The surface this binder covers is rich in tyrosines, with a helical patch on one side and strands bearing a pair of arginines on the other. It belongs to a PadR family transcriptional regulator from Clostridia.

Target sequence: MAKQTRKVNTIKNGTIELVLLLLLQTNKKYGYQLAQEMSELSNGKYELKEATMYPTLYRLNQNGYLDFEQVKVGVRRTRVYYSITESGRLRLKNLLQEYDTITSAIDTIISCVSQVDNKNGED

The starting design is a helical minibinder of 74 residues: NMEEEIKEILQILEMAMIGAADNIEDLYEMLAEALKSGKASEEDIQKIIDKIEGRKKFLASSEKAYLYYSAMLQ

Backbone model:
């Protein structure tokens, strides 16, 4: 079990793999580019610290879902690009289906609890 | 397997250090452009400076960790 120092957003922890693969589905990207696009596309609402992002990228690579490549982009300047694999695209498809299923189920539970609360309030 | 776990940590740290160093270079370029343009507010400039400082701290911590774990393999 992870330490008590886990981040306050526990729901986000379950979506990190999904979001990284989503960002990579269009084209290969380097680490800062991933962080920047994540923040921009979410209007600052979804951001990752480097200490969370890099271990996740490593594990996605170890599971065969992405490749990485070091590229020289200038004198003494190196960049690591990440690209999604075909296995990664299948993983992303499955994660999106799971996300839709779980969020729909939670929305239904929320609606049911809200209807019970409304009924109790009328009584 | 401790040796394999240490090698994984070293790989993660290497990727993080390369990424941080590259990001710091991008941020210095952004800072130089902001100062040169005369259009950036003092707040915007300070935000870039704060990001540079944060990335440098992360890079330094990662380098220390890298040396620590590298020594464990020797």

All effects on binding described here, like the structures behind them, come from computer prediction and not from experiments. Each mutant is built on the best design so far and compared with it.

## Mutant 1: Along the first helix

Q: What does Glu8→Asp + Met15→Leu + Ile18→Tyr + Asp26→Gln do? In that order, the original residues meet the target's Tyr58; Phe68 and Tyr82; Thr78 and Val80; and Arg77 and Arg79.

A: Predicted affinity decreases sharply, and no reliable binding pose emerges. Lost salt bridges or crowding by the new tyrosine could contribute, but the effects are entangled.

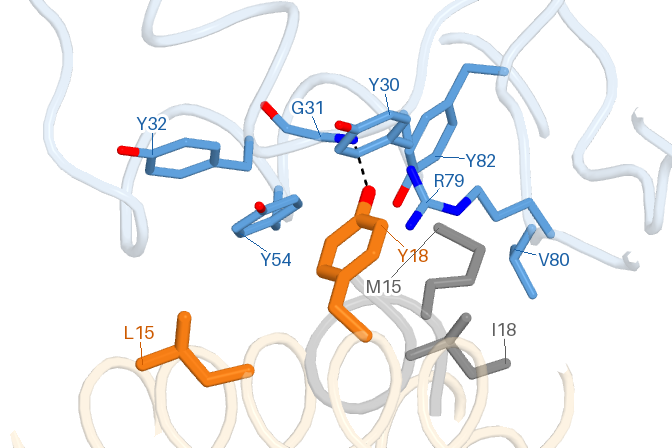
Ile18→Tyr and Met15→Leu, with old side chains in gray, new ones in orange, and target residues including Tyr54, Val80 and Tyr82 in blue. Here and below, any dashes link polar atoms that lie close in one sampled model; the description keeps to bonds found in a majority of the models.

## Mutant 2: Lysine at 20

Q: Binder Ala20 only grazes target Tyr54. How does Ala20→Lys fare?

A: It underperforms in silico. Lysine forms a salt bridge with target Glu50, but binder Arg55 and Phe58 both lose contact with that glutamate. The new pairing seems to cost more than it supplies.

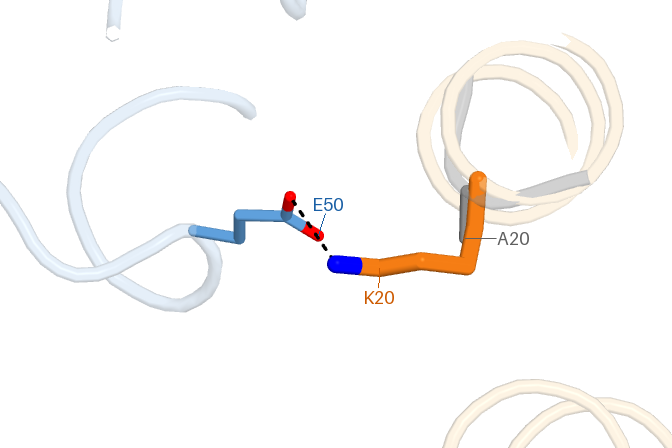
Ala20→Lys with target Glu50.

## Mutant 3: Positions 15, 16, 20 and 29

Q: What about Met15→His + Ala16→Thr + Ala20→Pro + Glu29→Ile? The methionine rests on target Phe68 and Tyr82, both alanines lie by target Tyr54, and the glutamate pairs with target Arg77.

A: The set is computed to be highly unfavorable, leaving the binder's placement uncertain. Proline tends to break helices, making it one suspect among several.

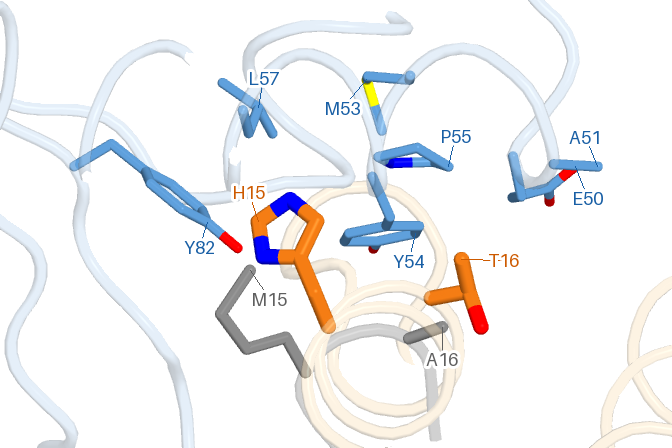
Met15→His and Ala16→Thr, laid onto the earlier pose, with target Tyr54, Pro55 and Tyr82.

## Mutant 4: Positions 23, 30, 36 and 62

Q: In Asn23→His + Met30→Glu + Lys36→Glu + Ser62→Val, only the asparagine starts with a steady target contact, at Tyr32. What happens?

A: Predicted affinity decreases. Histidine still leans on Tyr32 and the other three gain no lasting contact, so the interface offers no clear explanation.

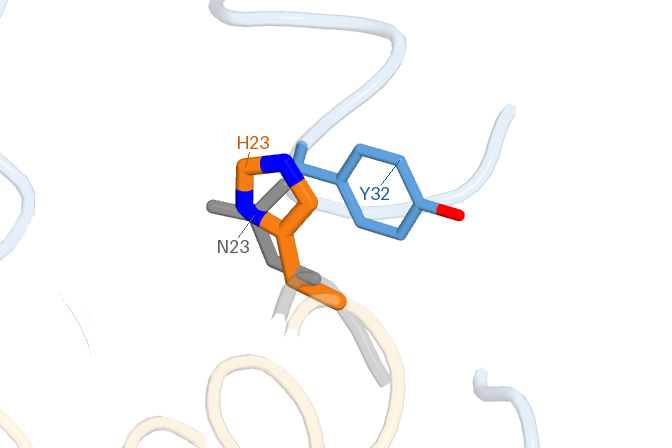
Asn23→His beside target Tyr32.

## Mutant 5: Glutamine at 29

Q: Binder Glu29 forms a salt bridge with target Arg77. What follows from Glu29→Gln?

A: The mutant underperforms badly in silico and cannot be placed with confidence. Glutamine is about the size of glutamate but neutral, which suggests that the negative charge matters here.

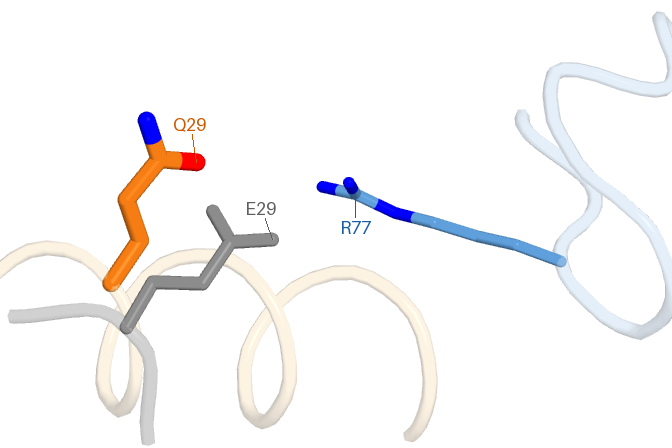
Glu29→Gln with target Arg77.

## Mutant 6: Positions 19, 23, 30 and 58

Q: How does Gly19→Val + Asn23→Phe + Met30→Ile + Phe58→Tyr compare? On the target, the glycine brushes Tyr54, the asparagine meets Tyr32 and the original phenylalanine meets Glu50, while the methionine has no regular partner.

A: Predicted affinity decreases steeply, with no dependable pose. Extra bulk at binder positions 19 and 23 may hold the helix off the surface, though neither substitution is tested alone.

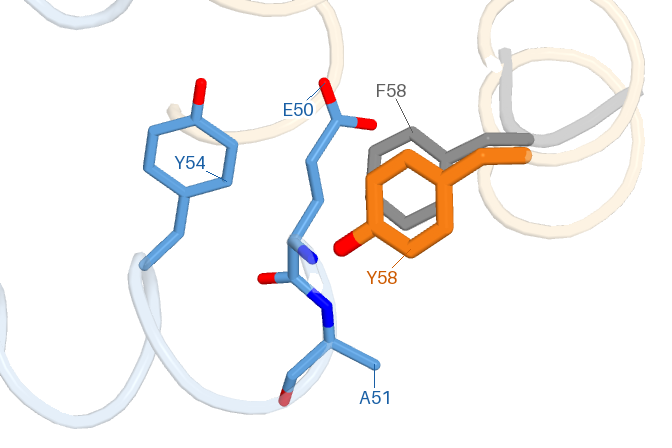
Phe58→Tyr with target Glu50, Ala51 and Tyr54.

## Mutant 7: Threonine at 20

Q: What does Ala20→Thr do where the binder's alanine just skims target Tyr54?

A: It outperforms the starting design in silico and is carried forward. Threonine hardly touches Tyr54 either, so the contacts do not account for the gain.

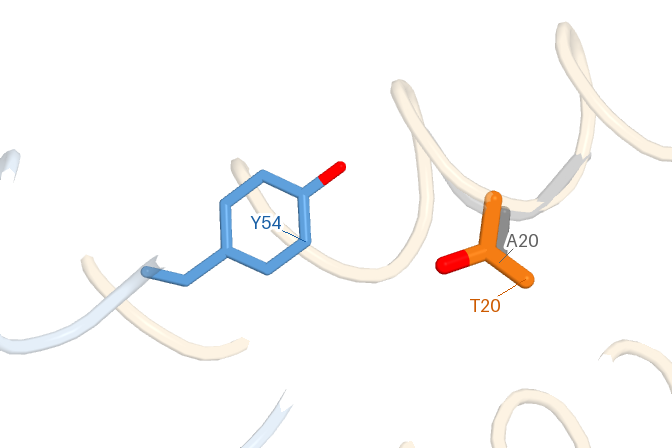
Ala20→Thr beside target Tyr54.

## Mutant 8: Leucine at 16

Q: Binder Ala16 sits against target Tyr54. What is the effect of Ala16→Leu?

A: It is computed to be strongly unfavorable. Leucine keeps Tyr54 and reaches target Glu50, while binder Met15 picks up target Leu57. Added contacts need not mean a better fit: the larger side chain may disturb how the helix sits.

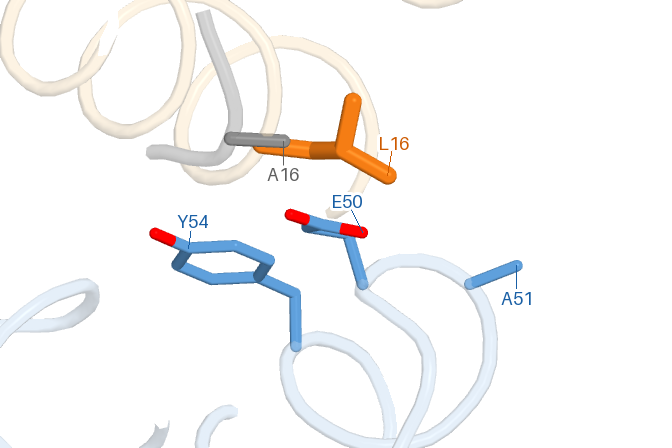
Ala16→Leu with target Glu50, Ala51 and Tyr54.

## Mutant 9: Glutamate at 55

Q: Arg55, on the binder's second helix, lies against target Glu50 in a salt bridge. What comes of reversing its charge with Arg55→Glu?

A: Predicted affinity is essentially unchanged, and arginine stays. Two negative charges now sit close together at little apparent cost, suggesting that this bridge contributes little.

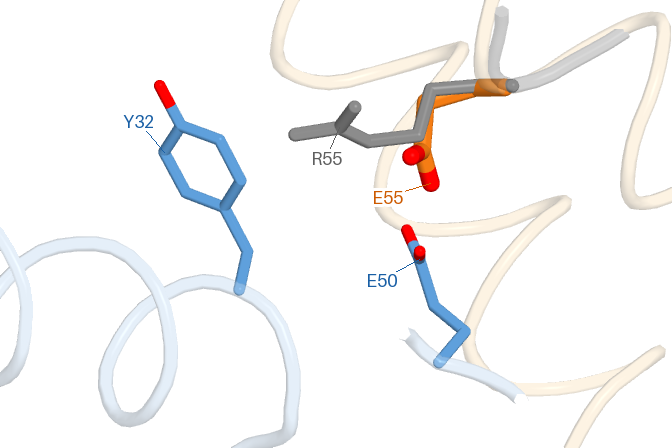
Arg55→Glu with target Tyr32 and Glu50.

## Mutant 10: Histidine at 55

Q: And if Arg55→His replaces that same partner of target Glu50?

A: This mutant underperforms in silico, although histidine touches Glu50 and hydrogen bonds to it. Since glutamate is tolerated, the missing salt bridge is a poor explanation, and the cause remains unclear.

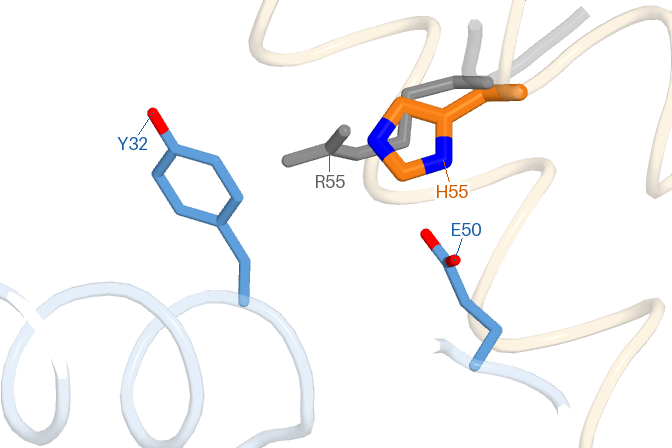
Arg55→His with target Tyr32 and Glu50.

## Mutant 11: Arginine at 11

Q: Early in the first helix, binder Gln11 rests on target Tyr58. How does Gln11→Arg do?

A: Predicted affinity decreases. Arginine retains the contact, so no lost interaction explains the result; its length or charge may suit this spot less well.

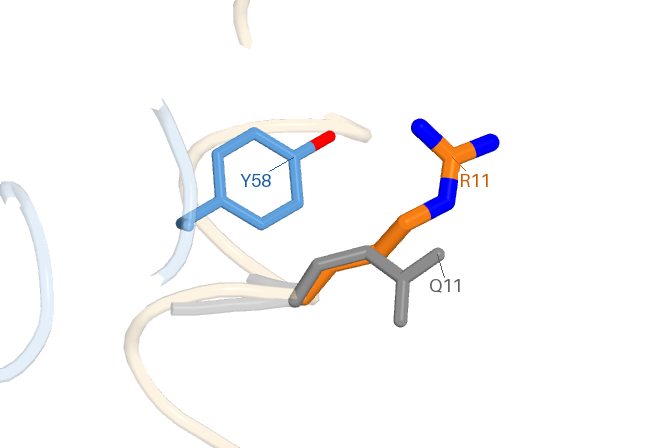
Gln11→Arg beside target Tyr58.

## Mutant 12: Histidine at 22

Q: Binder Asp22 forms salt bridges with target Arg77 and Arg79, makes a backbone hydrogen bond with the former and presses against the latter. What does Asp22→His bring?

A: A large decrease in predicted affinity, and no trustworthy pose. A mostly neutral ring probably cannot replace a compact negative charge beside two arginines.

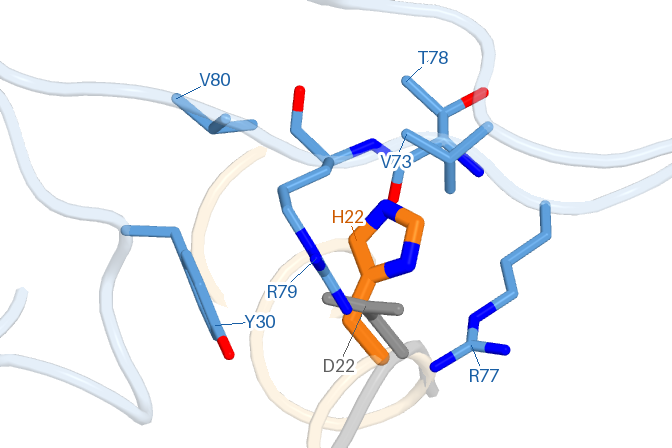
Asp22→His, laid onto the earlier pose, with target Arg77, Thr78 and Arg79.

## Mutant 13: Alanine at 23

Q: Binder Asn23 touches target Tyr32. What happens when Asn23→Ala shortens it?

A: Predicted affinity increases, and Ala23 joins Thr20 in the best design so far. Alanine keeps the contact, and binder Leu27 and Arg55 now reach Tyr32 too. A small, helix-friendly side chain plausibly lets its neighbors close around the ring.

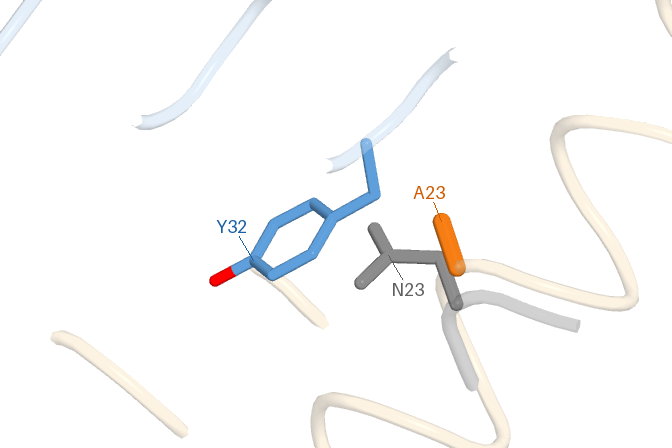
Asn23→Ala beside target Tyr32.

## Mutant 14: Positions 8, 22, 23 and 55

Q: What is the result of Glu8→Met + Asp22→Ala + Ala23→Asn + Arg55→Lys? The outgoing residues contact, respectively, target Tyr58; Arg77 and Arg79; Tyr32; and Tyr32 and Glu50.

A: The combination underperforms by a wide margin in silico, with its pose unresolved. Removing the aspartate and restoring the asparagine are both plausible causes, given the single substitutions at those positions.

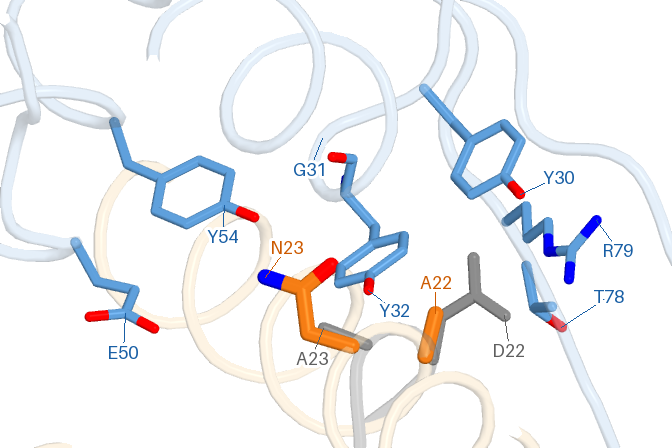
Asp22→Ala and Ala23→Asn with target Tyr30, Tyr32 and Arg79.

## Mutant 15: Positions 12, 16, 22 and 58

Q: How about Ile12→Tyr + Ala16→Leu + Asp22→Trp + Phe58→Ile? In order, the existing residues meet target Pro55 and Tyr58; Tyr54; Arg77 and Arg79; and Glu50 and Ala51.

A: This is computed to be very unfavorable, and no convincing complex forms. Leu16 is already costly alone, and losing Asp22 likely adds to the damage. The other two cannot be judged separately.

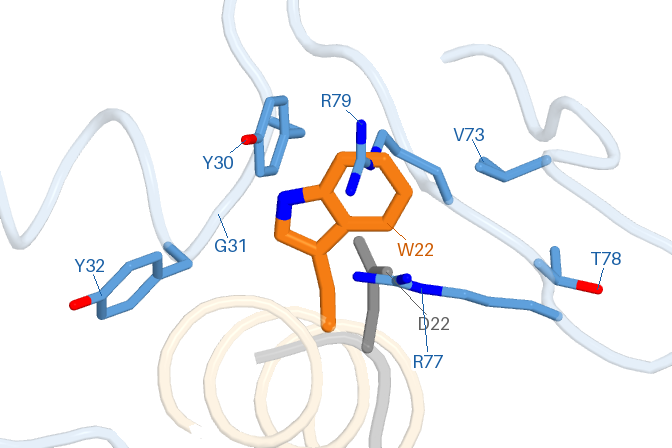
Asp22→Trp, laid onto the earlier pose, with target Tyr30, Arg77 and Arg79.

## Mutant 16: Positions 1, 15, 26 and 55

Q: What does Asn1→Ser + Met15→Leu + Asp26→Ile + Arg55→Glu do? The asparagine has no steady partner, the methionine now touches target Tyr58 and Tyr82, and the arginine meets target Tyr32 and Glu50. The aspartate pairs with target Arg77 and Arg79, hydrogen bonds to target Tyr30 and rests on Tyr32.

A: The mutant outperforms the best design so far in silico, and all four substitutions are kept. Leu15 nestles against target Tyr58, Phe68 and Val80, and Ile26 lies on target Tyr30 and Tyr32. Ser1 stays free, and Glu55 sits near target Glu50.

Better nonpolar packing may outweigh the lost salt bridges, along with the loss of binder Asp22's backbone hydrogen bond and binder Met30's contact with target Tyr32. No single substitution can claim the credit.

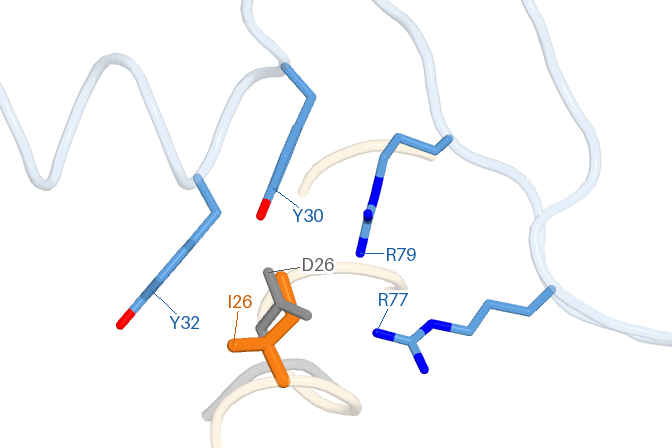
Asp26→Ile with target Tyr30, Tyr32, Arg77 and Arg79.

## Mutant 17: Revisiting 55

Q: Binder Glu55 faces a like charge in target Glu50. What changes with Glu55→His?

A: Predicted affinity holds about level, so glutamate remains. Histidine gains a hydrogen bond to Glu50 without evident benefit, again suggesting that pairing with it from here counts for little.

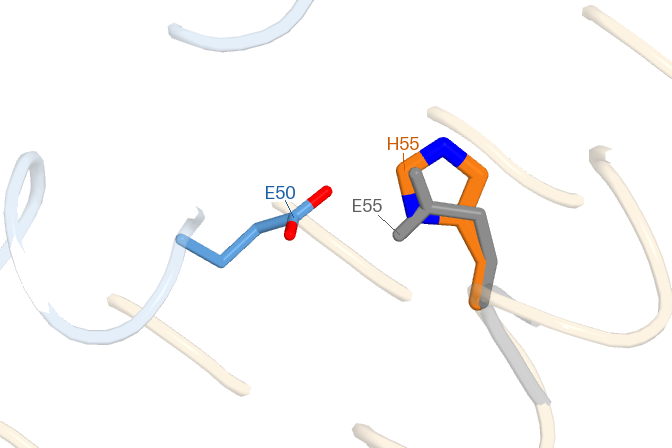
Glu55→His with target Glu50.

## Mutant 18: Glutamine at 26

Q: Binder Ile26 lies across target Tyr30 and Tyr32. How does Ile26→Gln compare?

A: It underperforms heavily in silico. Glutamine touches both rings and hydrogen bonds to Tyr30, but binder Asp22 no longer packs against target Arg79. Glutamine may fall short because it offers neither isoleucine's nonpolar surface nor aspartate's charge.

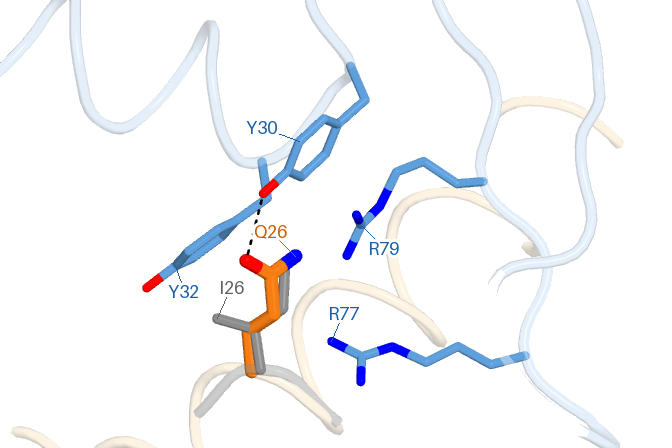
Ile26→Gln with target Tyr30, Tyr32, Arg77 and Arg79.

## What this target wants

The best design overall is mutant 16, which far outperforms the start in silico and differs from it by Asn1→Ser + Met15→Leu + Ala20→Thr + Asn23→Ala + Asp26→Ile + Arg55→Glu.

Its sequence: SMEEEIKEILQILELAMIGTADAIEILYEMLAEALKSGKASEEDIQKIIDKIEGEKKFLASSEKAYLYYSAMLQ

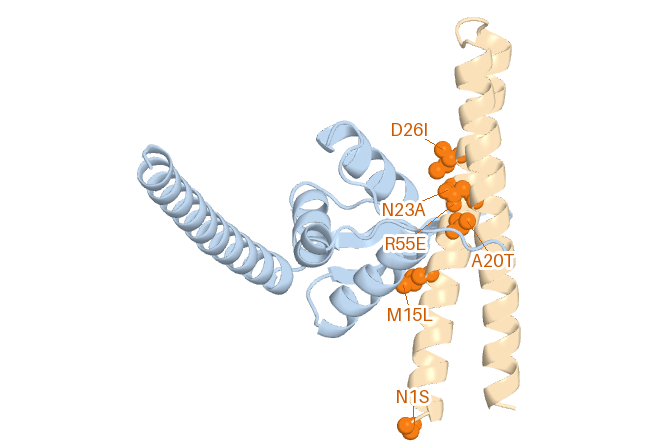
The final complex, with the target in pale blue, the binder in pale orange and side chains that differ from the start as orange spheres.

The predictions favor a binder whose first helix carries the interface, with acidic side chains at 22 and 29. Asp22 pairs with target Arg77 and Arg79, and Glu29 with Arg77. Around these, the favored design lays nonpolar residues along the target: Ile12 on Pro55 and Tyr58, Leu15 on Tyr58, Phe68 and Val80, Ile18 on Thr78 and Val80, Ile26 on Tyr30 and Tyr32, and Leu27 on Tyr32.

Small side chains are preferred where the helix passes target Tyr54 and Tyr32, with alanine at binder positions 16 and 23 and threonine at 20. Glutamine is favored over arginine at 11, where it ends up hydrogen bonded to target Tyr58. On the second helix, binder Phe58 covers target Glu50 and Ala51, while position 55 accepts either arginine or glutamate.

The predictions argue against removing the binder's charge at 22 or 29, and against placing leucine at 16, lysine at 20 or glutamine at 26. Each of those last three makes a new interaction and still lowers predicted affinity, so a contact is best judged by how the whole helix fits.